Designing a minibinder against a DUF5615 domain-containing protein

Our target is a DUF5615 domain-containing protein, and the sequence we work with is this: MSVLSFIADVHISPLTVMALQREGYDILRVTEFLPRTASDTEILNFARIHNRIILTQDLDFSALVALGGYIQPSLITLRLSSAQPDVVSRRLLEVLPNLEQMLIDGSAITIEDNAVRVRKLPI

The site is a mostly helical surface, with a little loop and strand, where hydrophobic side chains lie among charged and polar ones. Every structure and binding outcome we discuss comes from computation, and none has been measured.

We start from this 72-residue minibinder: MSKRERLLKKFAELIEKYVESEKAKREAFEALKNNRNEPLYKIHMAVAEVAKKHGLRKITDLLLEAFKKIIQ

Folding the sequences together gives this model.
């Protein structure tokens, strides 16, 4: 059982969520619980209430976390050149094992094609 | 029974059973009552927010589990 729990925003492919679930990650899709019209603030509130790491491609979550001064939950922002689900899934599965402690401790993490950038919360 | 009625009843049962603080219990019931006619996800979020504010992690988890089951 994974210690980490995630929530994927609307732009993360269901195929990526399924690939992570198959590997044992506790990840939920935001559309299972919130309408597609839910604001980024509503999504952030959901993630904070349920202690779920936000997985997103949207820089707006970083801004909200910074303005709020939050130290939890962690945030993962994807900045990949390809949005293809196989590519996204492979990159996530490659890097997530090395990020576990930082995600527990509270970090804003940006995953790029060839780099992973970490900022300790609050930001 | 409608999804709304099932949600309201189940959430009331969970609040009564698992919230011990009288202050927290009153706030949670107030959130449930005030939001009873809102979209179901807003009912869930309003009550869960009260539970989170009071550090009630068990009921926060139970509310999410019940919500997921009801909305399928």
């Amino acid at each position: 059982m994974s210690v980490l729990s995630f929530i994927a925003d609307v732009h993360i492919s269901p195929l990526t969520v399924m690939a992570l679930q198959r590997e044992g990650y506790d990840i939920l899709r935001v559309t299972e619980f919130l309408p597609r019209t839910a604001s980024d603030t509503e999504i952030l509130n959901f993630a904070r209430i349920h202690n779920r790491i936000i997985l997103t491609q949207d820089l707006d979550f970083s801004a909200l976390v910074a303005l709020g001064g939050y130290i939890q939950p962690s945030l993962i922002t994807l900045r990949l050149s390809s949005a293809q689900p196989d590519v996204v899934s492979r990159r996530l599965l490659e890097v997530l094992p090395n990020l576990e402690q930082m995600l527990i401790d509270g970090s804003a993490i940006t995953i790029e094609d060839n780099a992973v950038r970490v900022r300790k919360l609050p930001i | 029974m409608s999804k709304r009625e099932r949600l309201l009843k189940k959430f009331a049962e969970l609040i009564e059973k698992y919230v011990e603080s009288e202050k927290a219990k009153r706030e949670a019931f107030e959130a449930l009552k005030n939001n009873r006619n809102e979209p179901l996800y807003k009912i869930h979020m309003a009550v869960a927010e009260v539970a989170k504010k009071h550090g009630l992690r068990k009921i926060t988890d139970l509310l999410l589990e019940a919500f997921k089951k009801i909305i399928q």

Each step applies one or two mutations to the best design so far, which we call the working design, and is judged against it.

1. We begin with H44V/T60S. His44, on the binder's third helix, rests against target Phe46, while Thr60, on its fourth, only grazes target Ile49 and His50. We examine binding, and the predicted result is a large loss. The variant has no reliable placement on the target, so we have no new contacts to read. Both side chains shrink, which may cost packing, but we cannot separate their effects.

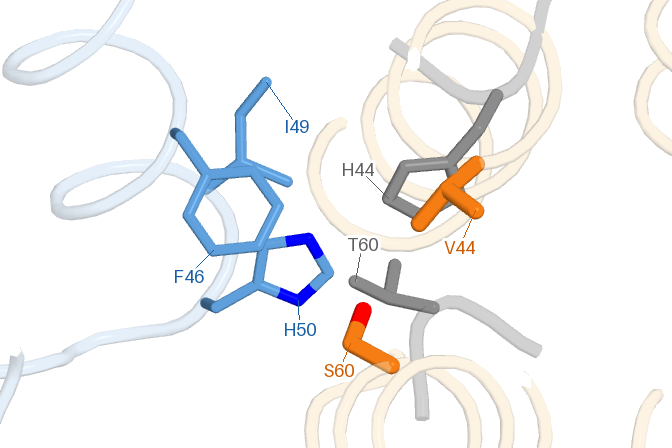
H44V/T60S is shown with old side chains in gray, new ones in orange, and target Phe46, Ile49 and His50 in blue. Here and below, any dashes link polar atoms that lie close in one sampled model; some don't hold up in repeat predictions, and the text doesn't count them.

2. Next we look at K52Y. Binder Lys52, on helix 3, lies against target Ile49 and hydrogen-bonds to target Asn51 and the backbone of target Arg48. The predicted call is greatly enhanced binding, and this becomes the working design. Tyr52 hydrogen-bonds to Arg48 and packs against both Arg48 and Ile49, although binder Met45 loses touch with Ile49. The ring probably covers these residues better than a flexible lysine can.

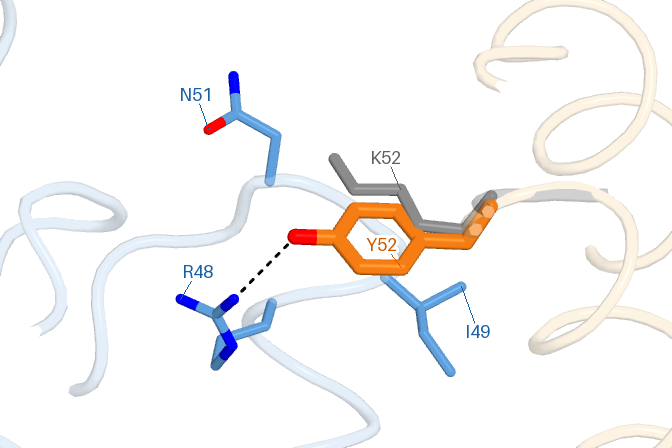
K52Y is shown with target Arg48, Ile49 and Asn51.

3. Now take A48S/R57K. Binder Ala48, on helix 3, brushes target Ile49 and His50, and binder Arg57, on helix 4, just reaches target Asn51. The pair is predicted to be roughly binding-neutral, so we leave it behind. Ser48 keeps the same faint contacts and Lys57 makes no lasting one. Both changes are conservative, and seem to have little to disturb.

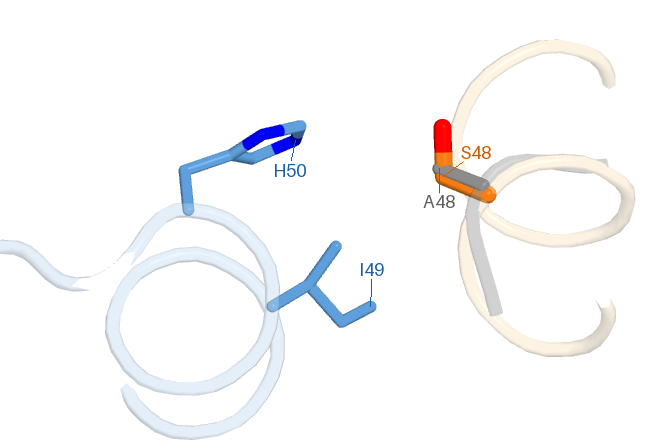
A48S is shown with target Ile49 and His50.

4. H44M changes only binder His44, which sits against target Phe46. We evaluate binding, and in the model the mutation hurts it badly. No dependable bound arrangement emerges, and histidine stays. Both variants that replace it fare alike, which suggests that a hydrophobic chain cannot stand in for its flat, polar ring.

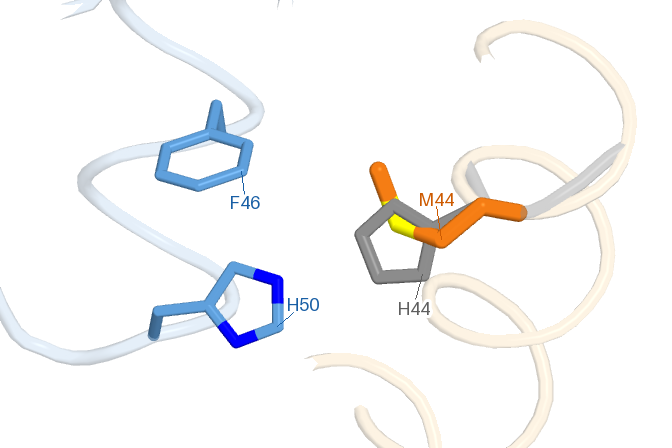
H44M is laid onto the earlier design's pose, beside target Phe46 and His50.

5. R57P returns to binder Arg57 and its glancing contact with target Asn51. Following this mutation, we expect the target to be bound about as well as by the working design, which we keep. Pro57 has no persistent target contact. Proline often disrupts helices, but this position may be close enough to the start of helix 4 to accept it.

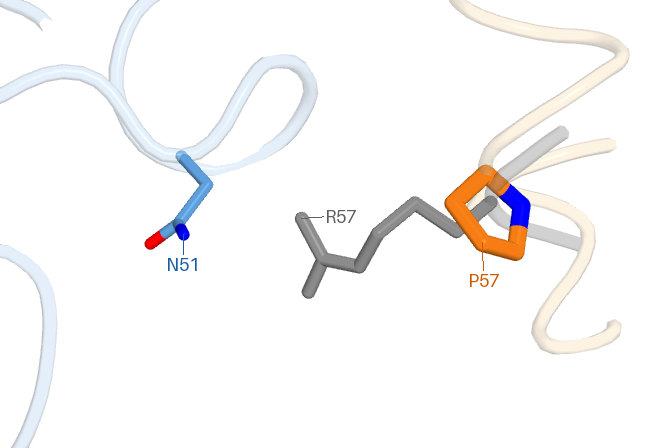
R57P is shown with target Asn51.

6. M45F/L64M alters both contacting helices. Binder Met45 lies against target Asn45 and Phe46, and binder Leu64 against target Phe33, Phe46 and His50. When we examine binding, the computed result is a large loss relative to the working design. Phe45 adds target Leu34 and Ile49, while Met64 trades target Phe46 for Leu28. Elsewhere, binder Lys68 gains a salt bridge to target Glu32, and binder Thr60 loses its packing with Ile49. The fit may be poorer despite the added contacts, though this step cannot tell us which mutation is responsible.

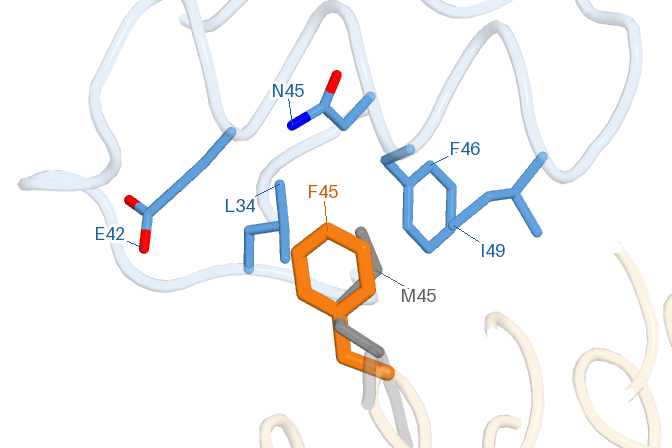
M45F is shown with target Leu34, Glu42, Asn45, Phe46 and Ile49.

7. We look now at K68R, on helix 4. In the working design, binder Lys68 leans on target Phe33. The predicted call is enhanced binding, and we carry the mutation forward. Arg68 keeps that packing and forms a salt bridge with target Glu32. Lysine makes this bridge in some models too, but arginine's longer reach and broad charged group may hold both contacts more easily.

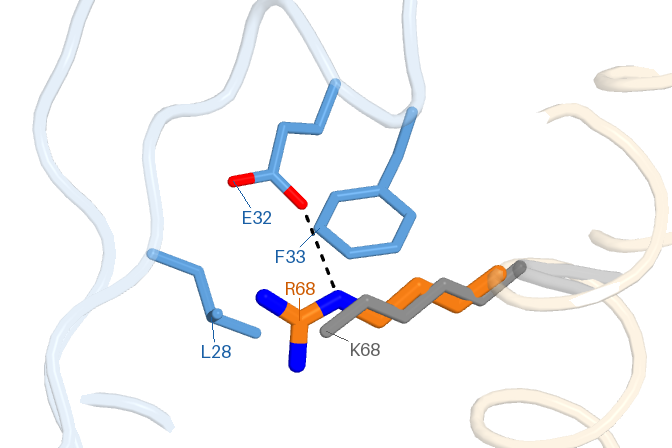
K68R is shown with target Leu28, Glu32 and Phe33.

8. I71A trims binder Ile71, which sits at the end of helix 4 and scarcely meets target Glu32. It is about binding-neutral in the prediction, and we keep isoleucine. Ala71 makes no stable contact, consistent with a peripheral position. Binder His44 and Thr60 lose packing, and binder Tyr52 loses its hydrogen bond, so the contacts do not fully explain the unchanged outcome.

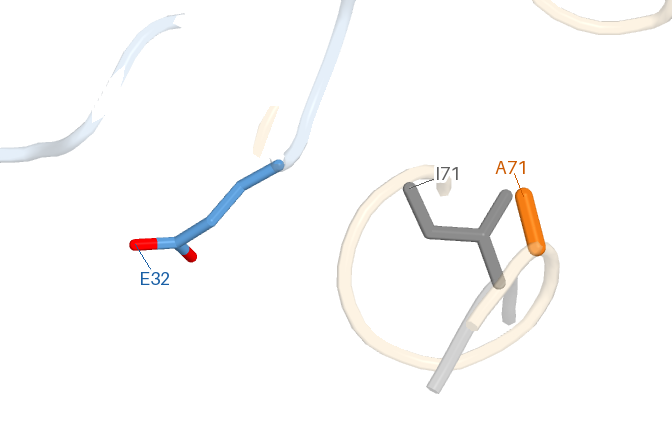
I71A is shown with target Glu32.

9. L64S/R68S puts two serines on helix 4. Binder Leu64 nestles among target Phe33, Phe46 and His50, while binder Arg68 engages target Glu32 and Phe33. Evaluated computationally, the pair hurts binding severely. The model cannot settle on a complex. Serine is presumably too short to cover the aromatic rings or reach the glutamate, but we cannot say which change matters more.

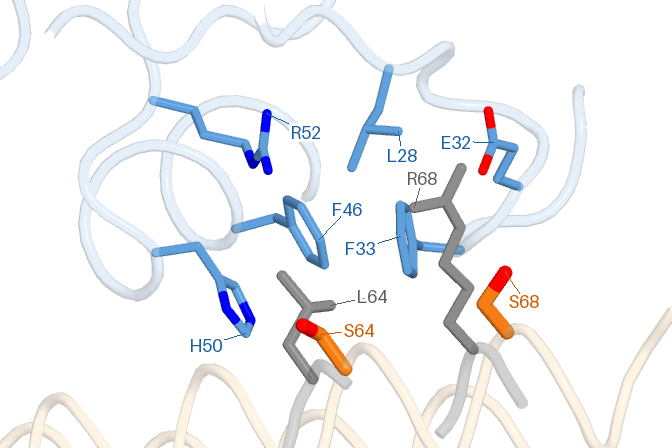
L64S/R68S is shown with target residues including Glu32, Phe33, Phe46 and His50.

10. Here is M45F on its own, replacing the binder methionine that touches target Asn45 and Phe46. Following this mutation, the target is predicted to be bound far worse than by the working design. Phe45 keeps both neighbours and adds target Glu42 and Ile49, so the contacts alone do not explain the drop. Perhaps a rigid ring fits awkwardly where methionine can bend. This mutation could also account for step 6, leaving the effect of L64M unknown.

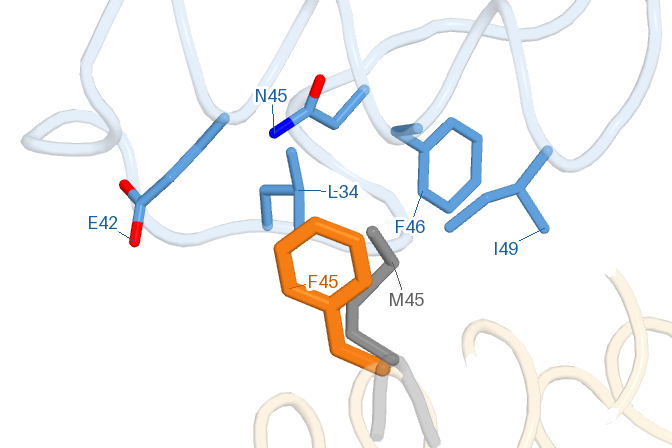
M45F is shown among target Leu34, Glu42, Asn45, Phe46 and Ile49.

11. Y41L takes us to binder Tyr41, on helix 3, which lies across the target's loop residues Leu34 and Pro35. We examine this variant's binding, and the modelled result is a large loss. Leu41 reaches only Leu34, and binder His44 and Thr60 lose their packing. Those two contacts also vanish in step 8 without penalty, so the likelier cause is the missing ring over Pro35.

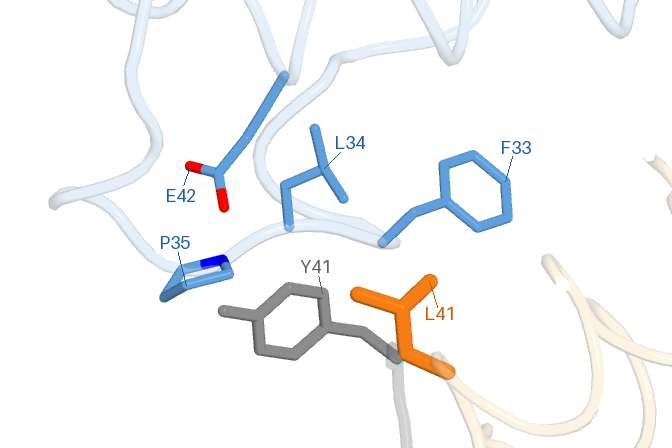
Y41L is shown with target Phe33, Leu34, Pro35 and Glu42.

12. Now we look at Y41A/M45T. Binder Tyr41 covers target Leu34 and Pro35, and binder Met45, one turn along, meets target Asn45 and Phe46. The predicted call is sharply reduced binding. We get no trustworthy docked structure. Shortening both side chains probably strips too much packing surface from helix 3, though their individual shares are unknown.

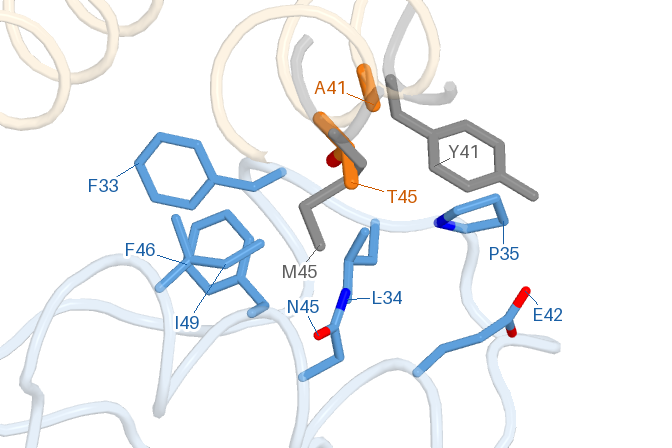
Y41A/M45T is shown with target residues including Leu34, Pro35, Asn45 and Phe46.

13. E49Y/E65K replaces two binder glutamates. Glu49, on helix 3, touches the target's Ile49, while Glu65, on helix 4, has no regular partner on the target. The pair is a predicted gain for binding, and both mutations enter the working design. Tyr49 still rests on Ile49, Lys65 makes no sustained contact, and binder Met45 picks up target Leu34. A ring may suit isoleucine better than a carboxylate does, and shedding negative charge may help near the target's glutamates. Neither mutation is tested alone, so neither gets the credit.

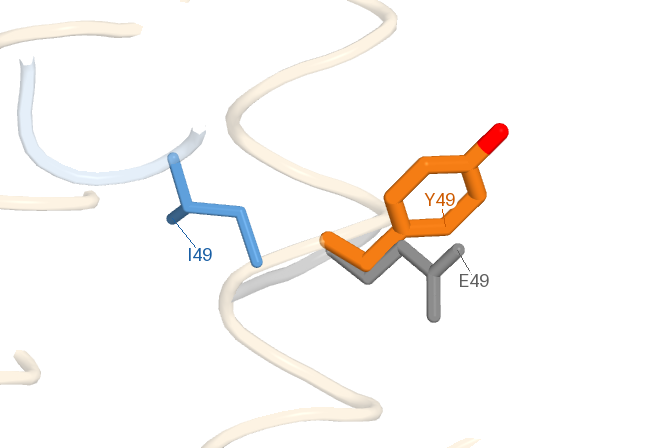
E49Y is shown with target Ile49.

14. R68W revisits binder Arg68, which lies against target Glu32 and Phe33 and pairs its charge with the glutamate. We evaluate binding, and the mutation is predicted to hurt it, so arginine stays. Trp68 keeps only the contact with Phe33. The lost salt bridge is the likely cost, since a neutral ring cannot replace it.

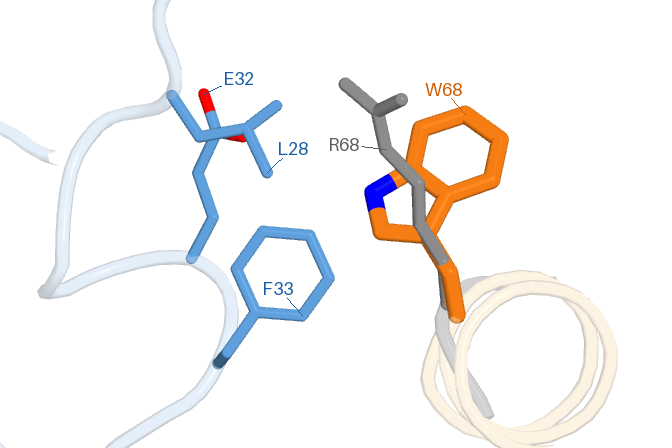
R68W is shown with target Leu28, Glu32 and Phe33.

15. T60M lengthens binder Thr60, which now sits against target Ile49. With this mutation, we expect the target to be bound far worse than by the working design. Met60 still touches Ile49, and binder Tyr41 gains packing with target Glu42. But binder His44, Met45 and Tyr52 lose packing with target His50, Leu34 and Arg48, respectively. Such scattered changes suggest that the longer side chain shifts how the whole binder sits.

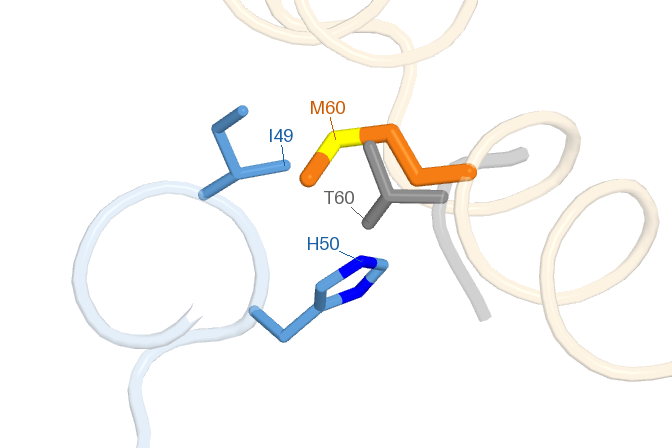
T60M is shown with target Ile49 and His50.

16. Y41W changes the ring of binder Tyr41, which covers target Leu34 and Pro35 and now hydrogen-bonds to target Glu42. We examine binding, and the predicted result is near parity with the working design, so tyrosine stays. Trp41 packs against all three residues without the hydrogen bond. Set beside the leucine variant, this suggests that aromatic coverage matters more here than the hydroxyl.

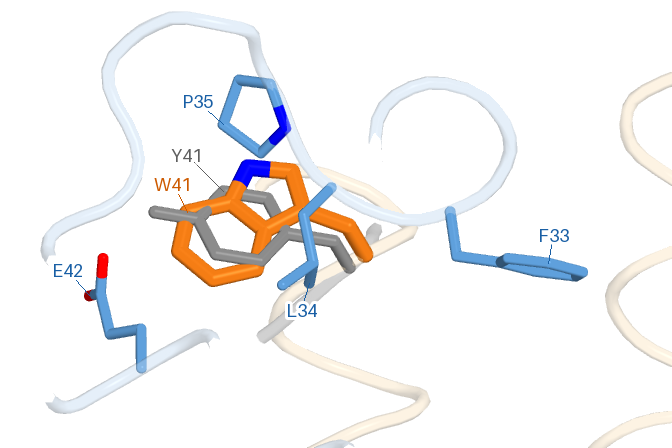
Y41W is shown with target Phe33, Leu34, Pro35 and Glu42.

The best design overall comes from step 13 and carries E49Y/K52Y/E65K/K68R. It is predicted to bind far better than the start, and its interface is modelled with confidence.

Here is its sequence: MSKRERLLKKFAELIEKYVESEKAKREAFEALKNNRNEPLYKIHMAVAYVAYKHGLRKITDLLLKAFRKIIQ

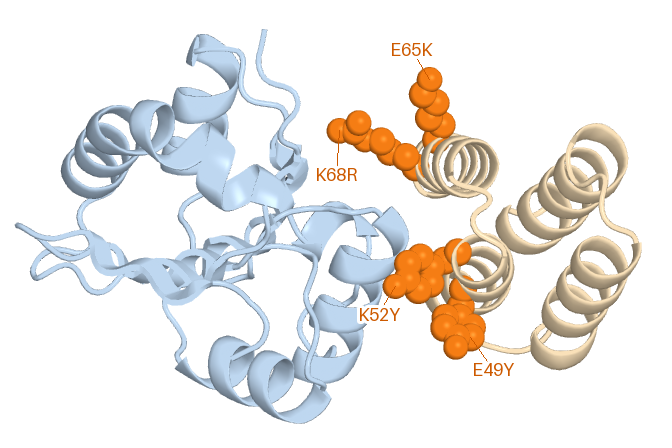
The whole final complex is shown with the target in pale blue, the binder in pale orange, and side chains that differ from the start as orange spheres.

So what does this target want? The predictions favor two helices covering its hydrophobic residues, with polar partners around them. On binder helix 3, that means a large aromatic at 41 over target Leu34 and Pro35, histidine at 44 against target Phe46 and His50, and a flexible methionine at 45. Tyrosine is favored at 52, against target Arg48 and Ile49, and possibly at 49, where it is tested only together with lysine at 65.

On binder helix 4, the favored design has a compact threonine at 60, leucine at 64 among the target's aromatic rings, and arginine at 68 paired with target Glu32. Binder Phe67 also contacts target Phe33, but is never varied. Binder positions 48, 57 and 71 tolerate the changes tried.

The predictions argue against replacing the binder's His44, losing the ring at 41 or the positive charge at 68, and shrinking its main contact residues in pairs. They also disfavor extra bulk at binder positions 45 and 60, even when the larger side chain touches more of the target.